The target is sucrose-6-phosphate hydrolase from Bacillota, possibly a single domain of it.

Target sequence: MRQWTRQERYRILHDPQELWDMHEKISKSNYRQSFHIQPITGLLNDPNGFVWHDNKWHLFYQWCPWGAVHGLKYWYHIVSKDLVTWKNLGVCIMPDREYDNKGAYSGSAMPIGDSLYLYYTGNHRDEDWTRRSYTCLAKLKDDGWVEKYPLPLFGPNPKYSEHQRDPKIFM

Starting minibinder: SVHQRLLPLVQSLLENDDKKESLEAIVKFAKENRDKFTKQQKEMYLFFFRNNFPKSVKEQFSDLFEEIEKIFSSS

In silico complex, binder last:
């Protein structure tokens, strides 16, 4: 089946075998060797943050494991000392809370003092698929892991109707 | 959860050229959190590590793959 169902597009990535299968598919396509910033799996979305912190550059971006379909989004994290060679750290913000159960959407990375804070939009869907969004906070810890604050900073944010979520609403 | 922490380490293993560092991080994390994996999670990672790597890679890092086997095949 070429068309993804909503359930398939928004399912959590649980099985490392799926990462392996995507990795093998992309590796055989000859595109992987040319794109050091992009992970093998998923498509890169617009960056959520690009900052110098703790003697390295941090780049955060939205990542959809299911490829070119609109669906469940994570934040992916890569680092570099020189902007030339990048180390992949993998997903760092997962949709594992009620307030972001259907995705970790766009945001920003902000160094404040010695700490790096990650602000992101938590995408929530009820059982009836009603959308609610929240402004959420996480912190990059000294051990390299990202820890979410227990509750959103704000929300639910002002609603967009399901029929009016397109770009014209923001113009 | 321990699965949410291990998955990025698997991504690092797949996406970076230096496999040794990633395998060492995986072993360290899995050993420290051995009792926090569900049976299904252990089976899932065991299958992954048994079936996806060439013999040459498993021989090159045999100590690390043996440790992974020990951690995920227990009980």
């Amino acid at each position: 089946m070429r068309q993804w169902t909503r359930q398939e597009r928004y399912r959590i990535l649980h099985d490392p075998q799926e990462l392996w299968d995507m990795h093998e598919k992309i590796s055989k396509s000859n595109y992987r060797q040319s794109f050091h910033i992009q992970p093998i799996t998923g498509l890169l979305n617009d960056p959520n943050g690009f900052v110098w912190h703790d003697n390295k550059w941090h780049l955060f971006y939205q990542w959809c494991p299911w490829g070119a379909v609109h669906g469940l989004k994570y934040w992916y994290h890569i680092v570099s000392k020189d902007l030339v060679t990048w180390k992949n750290l993998g997903v760092c913000i997962m949709p594992d809370r009620e307030y972001d159960n259907k995705g970790a959407y766009s945001g920003s990375a902000m160094p404040i003092g010695d700490s790096l804070y990650l602000y992101y939009t938590g995408n929530h869907r009820d059982e009836d698929w009603t959308r609610r969004s929240y402004t959420c906070l996480a912190k990059l810890k000294d051990d390299g892991w990202v820890e979410k604050y227990p509750l959103p900073l704000f929300g639910p944010n002002p609603k967009y109707s399901e029929h009016q979520r397109d770009p014209k609403i923001f113009m | 959860s321990v699965h949410q922490r291990l998955l990025p380490l698997v991504q690092s293993l797949l996406e970076n050229d230096d496999k040794k560092e990633s395998l060492e991080a995986i072993v360290k994390f899995a050993k420290e959190n051995r009792d926090k994996f569900t049976k299904q999670q252990k089976e899932m990672y065991l299958f992954f590590f048994r079936n996806n790597f060439p013999k040459s890679v498993k021989e090159q890092f045999s100590d690390l793959f043996e440790e992974i086997e020990k951690i995920f095949s227990s009980s």

All structures and binding effects here are computed estimates that only experiments could confirm.

Introduce Y45S into the binder and the prediction is a large decline in binding. In the parent, Y45 on helix 3 rests against target P16, while the mutant has no reliable bound pose. Aromatic rings stack well on proline, and serine is probably too small and polar to cover it.

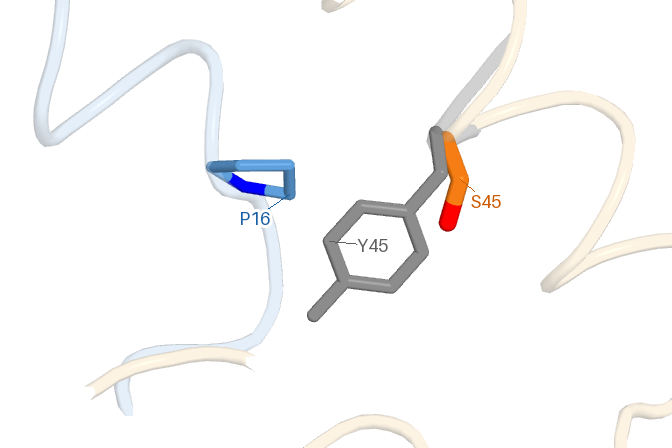
Close-up of Y45S beside target P16, with the old side chain gray, the new one orange and target residues blue. In every panel, a dashed line is a polar contact in that particular model; the text counts only contacts that most of the models share.

The P8M/S12Q mutant is predicted to bind the target better. On helix 1, P8 lies against target G90, V91 and M94; the longer methionine leaves G90 and extends to W63, Y74 and W145. Q12 keeps the serine's hydrogen bond to the target's N88 backbone and adds packing on L89 and G90. Methionine suits aromatic surroundings and is kinder to a helix than proline, though either edit could account for the gain. This mutant becomes the parent.

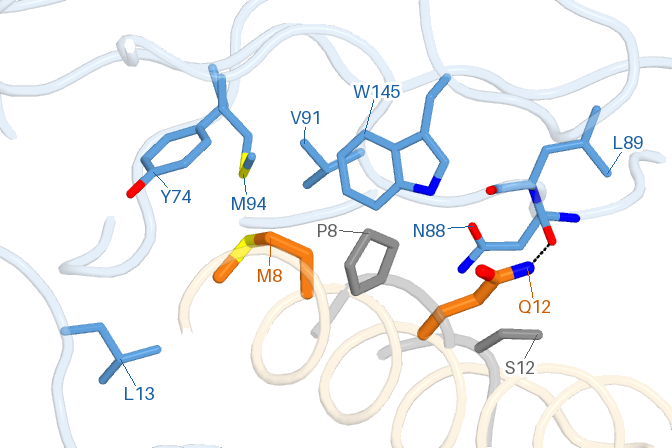
Close-up of P8M/S12Q with target Y74, N88, L89, V91, M94 and W145.

Under R5Y/E15L, the modelled interaction with the target is strongly disfavoured, and no dependable pose emerges. In the parent, R5 lies on target M94 and W145, while E15 forms a salt bridge with target R32 and a hydrogen bond with H36. Both helix 1 edits remove a charge, and this mutant alone cannot separate their effects.

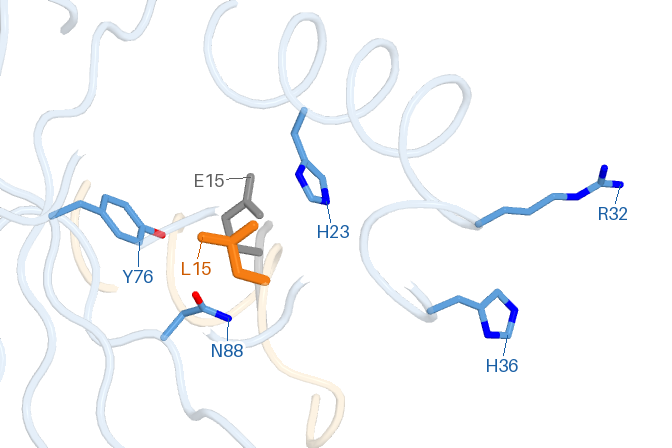
Close-up of E15L with target H23, R32, H36, Y76 and N88.

Introduce E15L by itself and predicted binding falls sharply. The leucine settles against target Y76 and N88 but cannot reproduce the glutamate's bonds to R32 and H36. Binder M8, V10 and Q11 also lose some packing. Hydrophobic contact appears to be a poor substitute for a carboxylate beside the target's arginine.

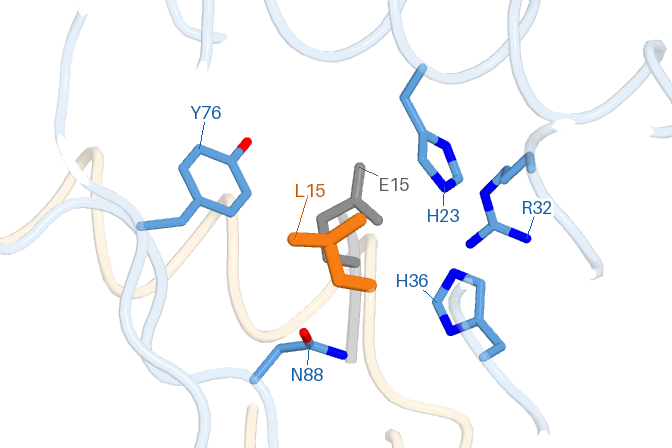
Close-up of E15L with target H23, R32, H36, Y76 and N88.

With Q11R/E21G, the mutant is expected to bind far worse, and it cannot be placed on the target with confidence. The parent's Q11, on helix 1, fits against target L19, W63 and Y76 and hydrogen-bonds to Y76, a niche that may not accept a longer, charged arginine. On helix 2, glycine removes E21's salt bridge with target K87 and could also loosen the helix.

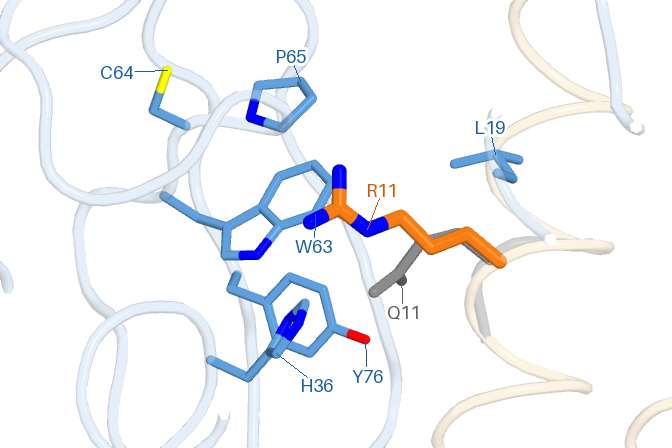
Close-up of Q11R with target L19, H36, W63 and Y76.

Under V10Q/E21L, binding is predicted to be heavily disfavoured, again without a reliable pose. Glutamine puts a polar group where the binder's V10 meets the nonpolar target L19, and leucine cannot pair with target K87 as E21 does. Losing that salt bridge is a plausible common cause with Q11R/E21G, but each mutant carries a second edit.

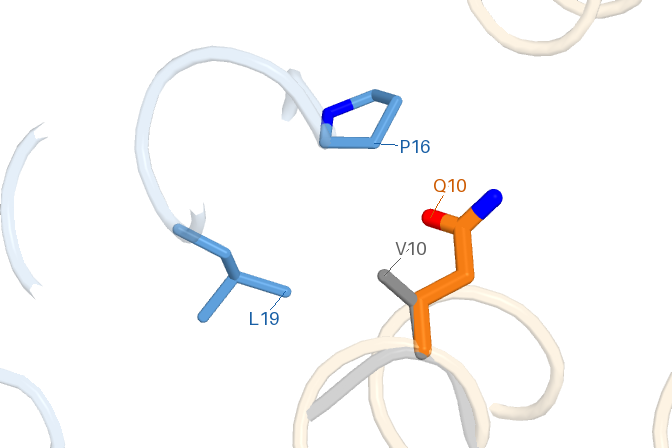
Close-up of V10Q with target P16 and L19.

Introduce Y45W and the result is an improvement in predicted binding. Tryptophan packs on target P16 just as tyrosine does, and its broader ring may cover the proline more fully. Binder F53 picks up target W20, while binder L7 and M44 lose their contacts with target L13 and D15, respectively. Y45W is carried forward.

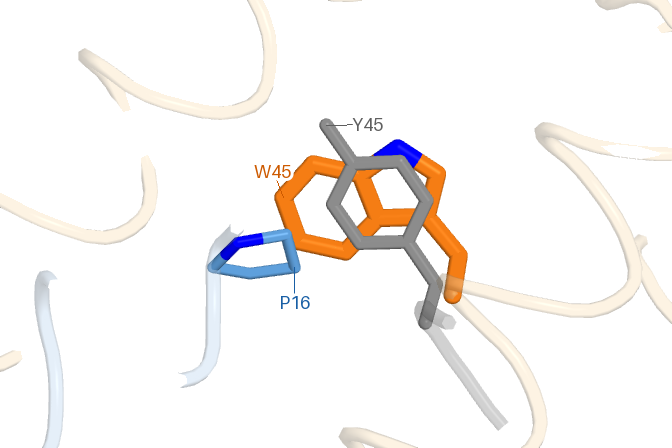
Close-up of Y45W with target P16.

For L9V/N52V, the prediction is much weaker binding, with no well-defined complex. In the parent, L9 on helix 1 touches target W145, and the loop residue N52 hydrogen-bonds to target Q17 while lying against W20. Valine may be too short for the first role and lacks the amide for the second.

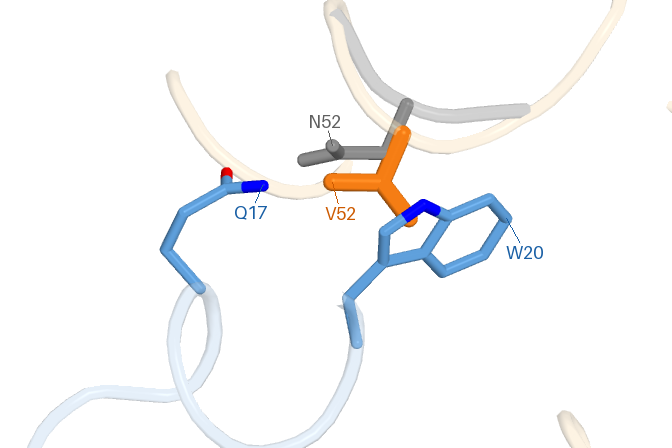
Close-up of N52V with target Q17 and W20.

Under M8P/F72L, the computed interaction is strongly disfavoured and the pose is uncertain. Returning to proline gives up the long side chain with which M8 reaches target Y74, V91, M94 and W145. F72, on helix 5, has no consistent target contact, so any effect of that edit would probably come through the binder's fold.

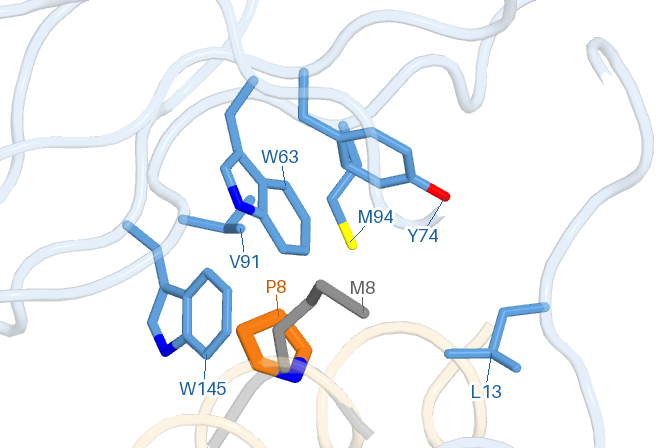
Close-up of M8P with target W63, Y74, V91, M94 and W145.

Introduce M8L/L14I and modelled binding drops steeply. L8 still touches target V91, M94 and W145 but misses Y74. I14, also on helix 1, retains the leucine's packing on target L19, W20 and H23 and its backbone hydrogen bond to H23. Methionine's reach may matter, as may isoleucine's different branching, but the modest contact change does not fully explain so large a drop.

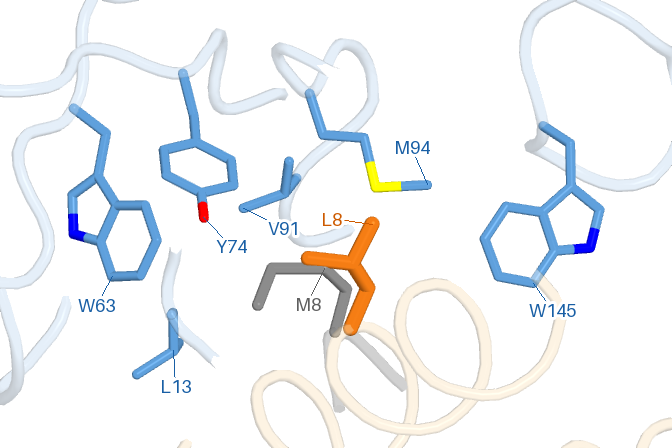
Close-up of M8L with target W63, Y74, V91, M94 and W145.

The Q12I/W45Y mutant is predicted to bind much worse. I12 stays on target L89 and G90 but loses the glutamine's hydrogen bond to the N88 backbone. Y45 still meets target P16, yet binder M44 slides from P16 to H14 and D15, and binder F53 leaves target W20. Undoing the favourable tryptophan edit probably contributes; the isoleucine's share is unknown.

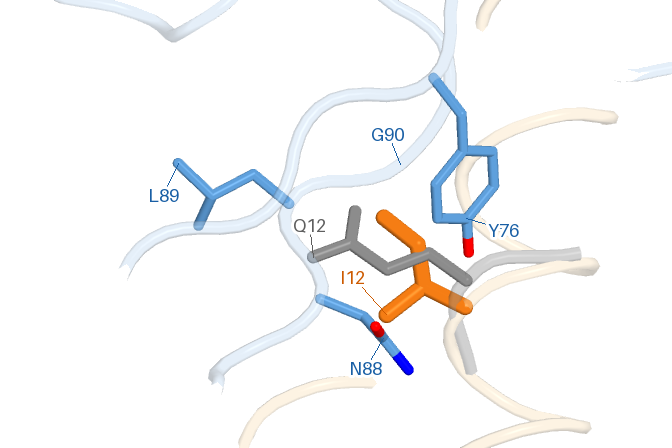
Close-up of Q12I with target Y76, N88, L89 and G90.

Under N52L, predicted binding is severely disfavoured, and the binder finds no convincing pose. Leucine is close to asparagine in size and could in principle lie on target W20, but it cannot hydrogen-bond to Q17. Together with L9V/N52V, this suggests that the position needs its polar amide, for that bond or for the shape of the loop.

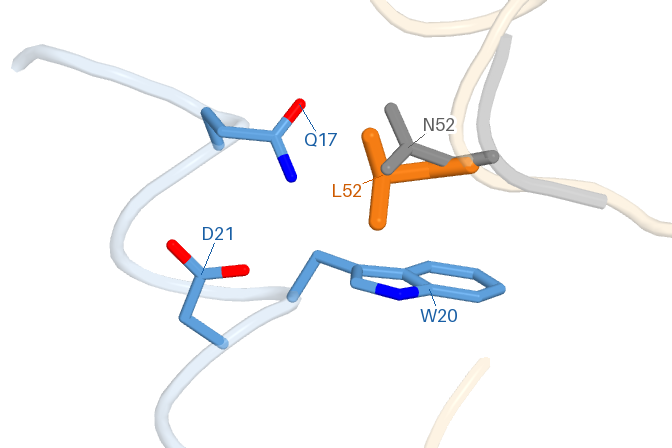
Close-up of N52L with target Q17, W20 and D21.

Introduce Q12A/M44Q and computed binding improves. A12 gives up the hydrogen bond to the target's N88 backbone and only grazes Y76, N88, L89 and G90, so that bond appears dispensable. On helix 3, Q44 keeps the methionine's packing on target P16 and adds a hydrogen bond to D15. Binder H3, Q4 and L7 also gain contacts with target P16, H14 and L13, respectively. An amide suits the neighbouring aspartate and alanine favours a helix, but neither edit is tested alone. Both pass into the parent.

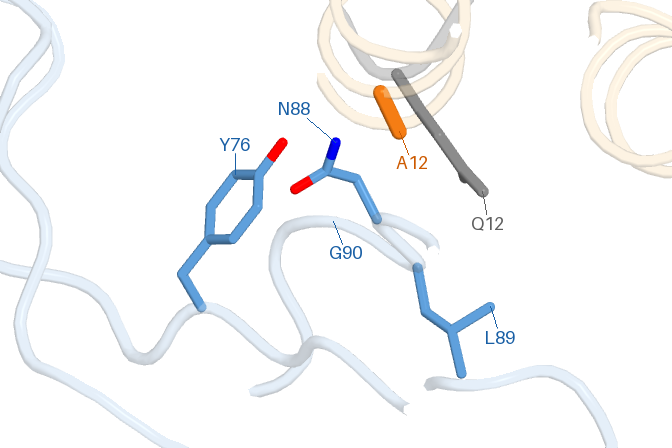
Close-up of Q12A with target Y76, N88, L89 and G90.

With R5F, the binder is expected to bind the target worse. R5 lies against target W145, whereas phenylalanine contacts M94 instead, and binder E15 loses its backbone hydrogen bond to target N88. Arginine can pair its positive charge with a tryptophan ring, which may be why an aromatic replacement falls short.

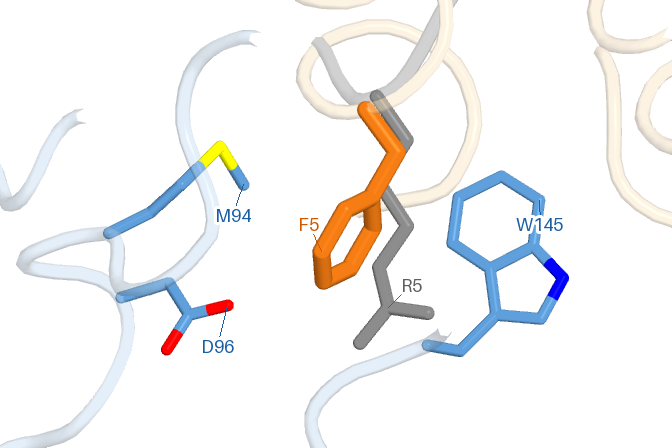
Close-up of R5F with target M94, D96 and W145.

Under Q4S/E15L, the predicted interaction is strongly disfavoured. S4, near the start of helix 1, still touches target M94 but loses the glutamine's hydrogen bonds to H14 and the L13 backbone. L15 packs on target I40, Y76 and N88 at the cost of the R32 salt bridge. Since E15L is damaging alone in an earlier parent, the serine's contribution is unclear.

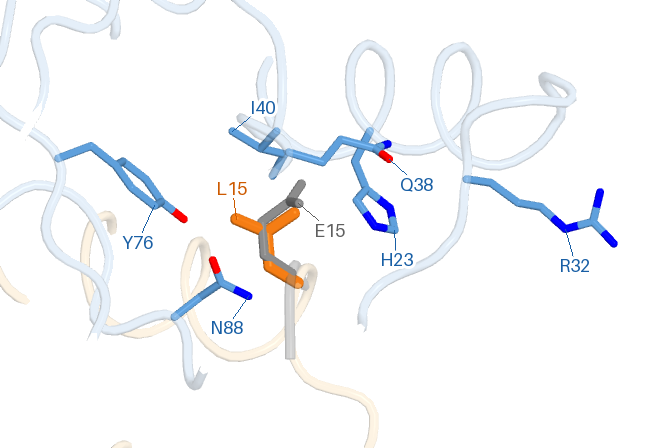
Close-up of E15L with target R32, I40, Y76 and N88.

Introduce M8P/F37L and what follows is a large decline in predicted binding. The parent's M8 contacts target W63, Y74 and V91; proline lies on G90, V91, M94 and W145, abandoning W63 and Y74. Binder H3 and L7 also lose packing. Loop position 37 has no persistent target contact with either side chain. Proline is the likelier cause, consistent with M8P/F72L, although an effect of F37L on the fold cannot be excluded.

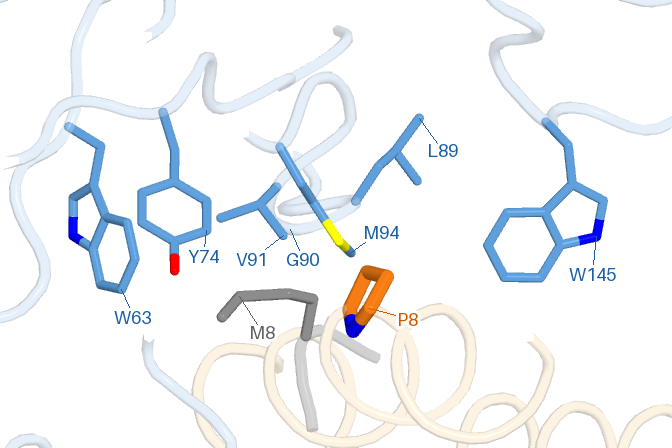
Close-up of M8P with target W63, Y74, G90, V91, M94 and W145.

The best design overall is the parent established by Q12A/M44Q, which differs from the start by P8M/S12A/M44Q/Y45W. It is predicted to bind far better than the start, with a confidently modelled interface.

Final sequence: SVHQRLLMLVQALLENDDKKESLEAIVKFAKENRDKFTKQQKEQWLFFFRNNFPKSVKEQFSDLFEEIEKIFSSS

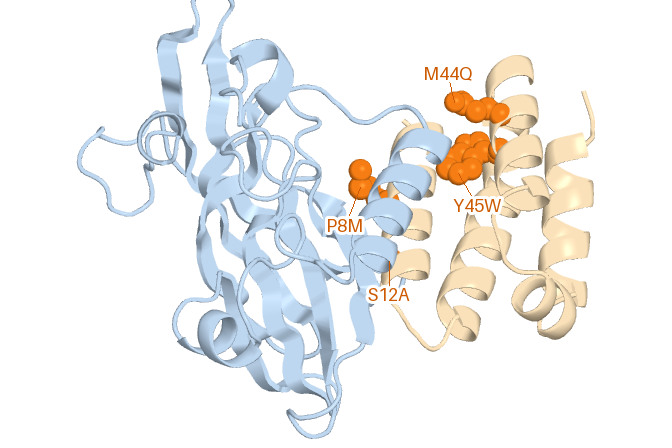
The whole final complex, with the target pale blue, the binder pale orange and side chains that differ from the start as orange spheres.

The predictions favour a binder that covers the target's hydrophobic patches and meets the polar groups around them. Helix 1 carries much of the interface: a long, flexible M8 reaches target W63, Y74 and V91, while binder L7, V10 and L14 gather around target L19. Binder Q4 and Q11 supply amides for target H14 and Y76, and position 12 can be as small as alanine. On helix 3, target P16 calls for a large aromatic at 45, with tryptophan the best tried, flanked by binder F48 and by Q44, which bonds to target D15.

Single edits give the clearest support for keeping binder W45, E15 opposite target R32, N52 at target Q17 and W20, and R5 on target W145. Support for M8, and for binder E21 opposite target K87, comes only from paired edits. The predictions argue against a small polar residue at 45, proline at 8, and hydrophobic replacements for the charged or polar side chains at 5, 15 and 52.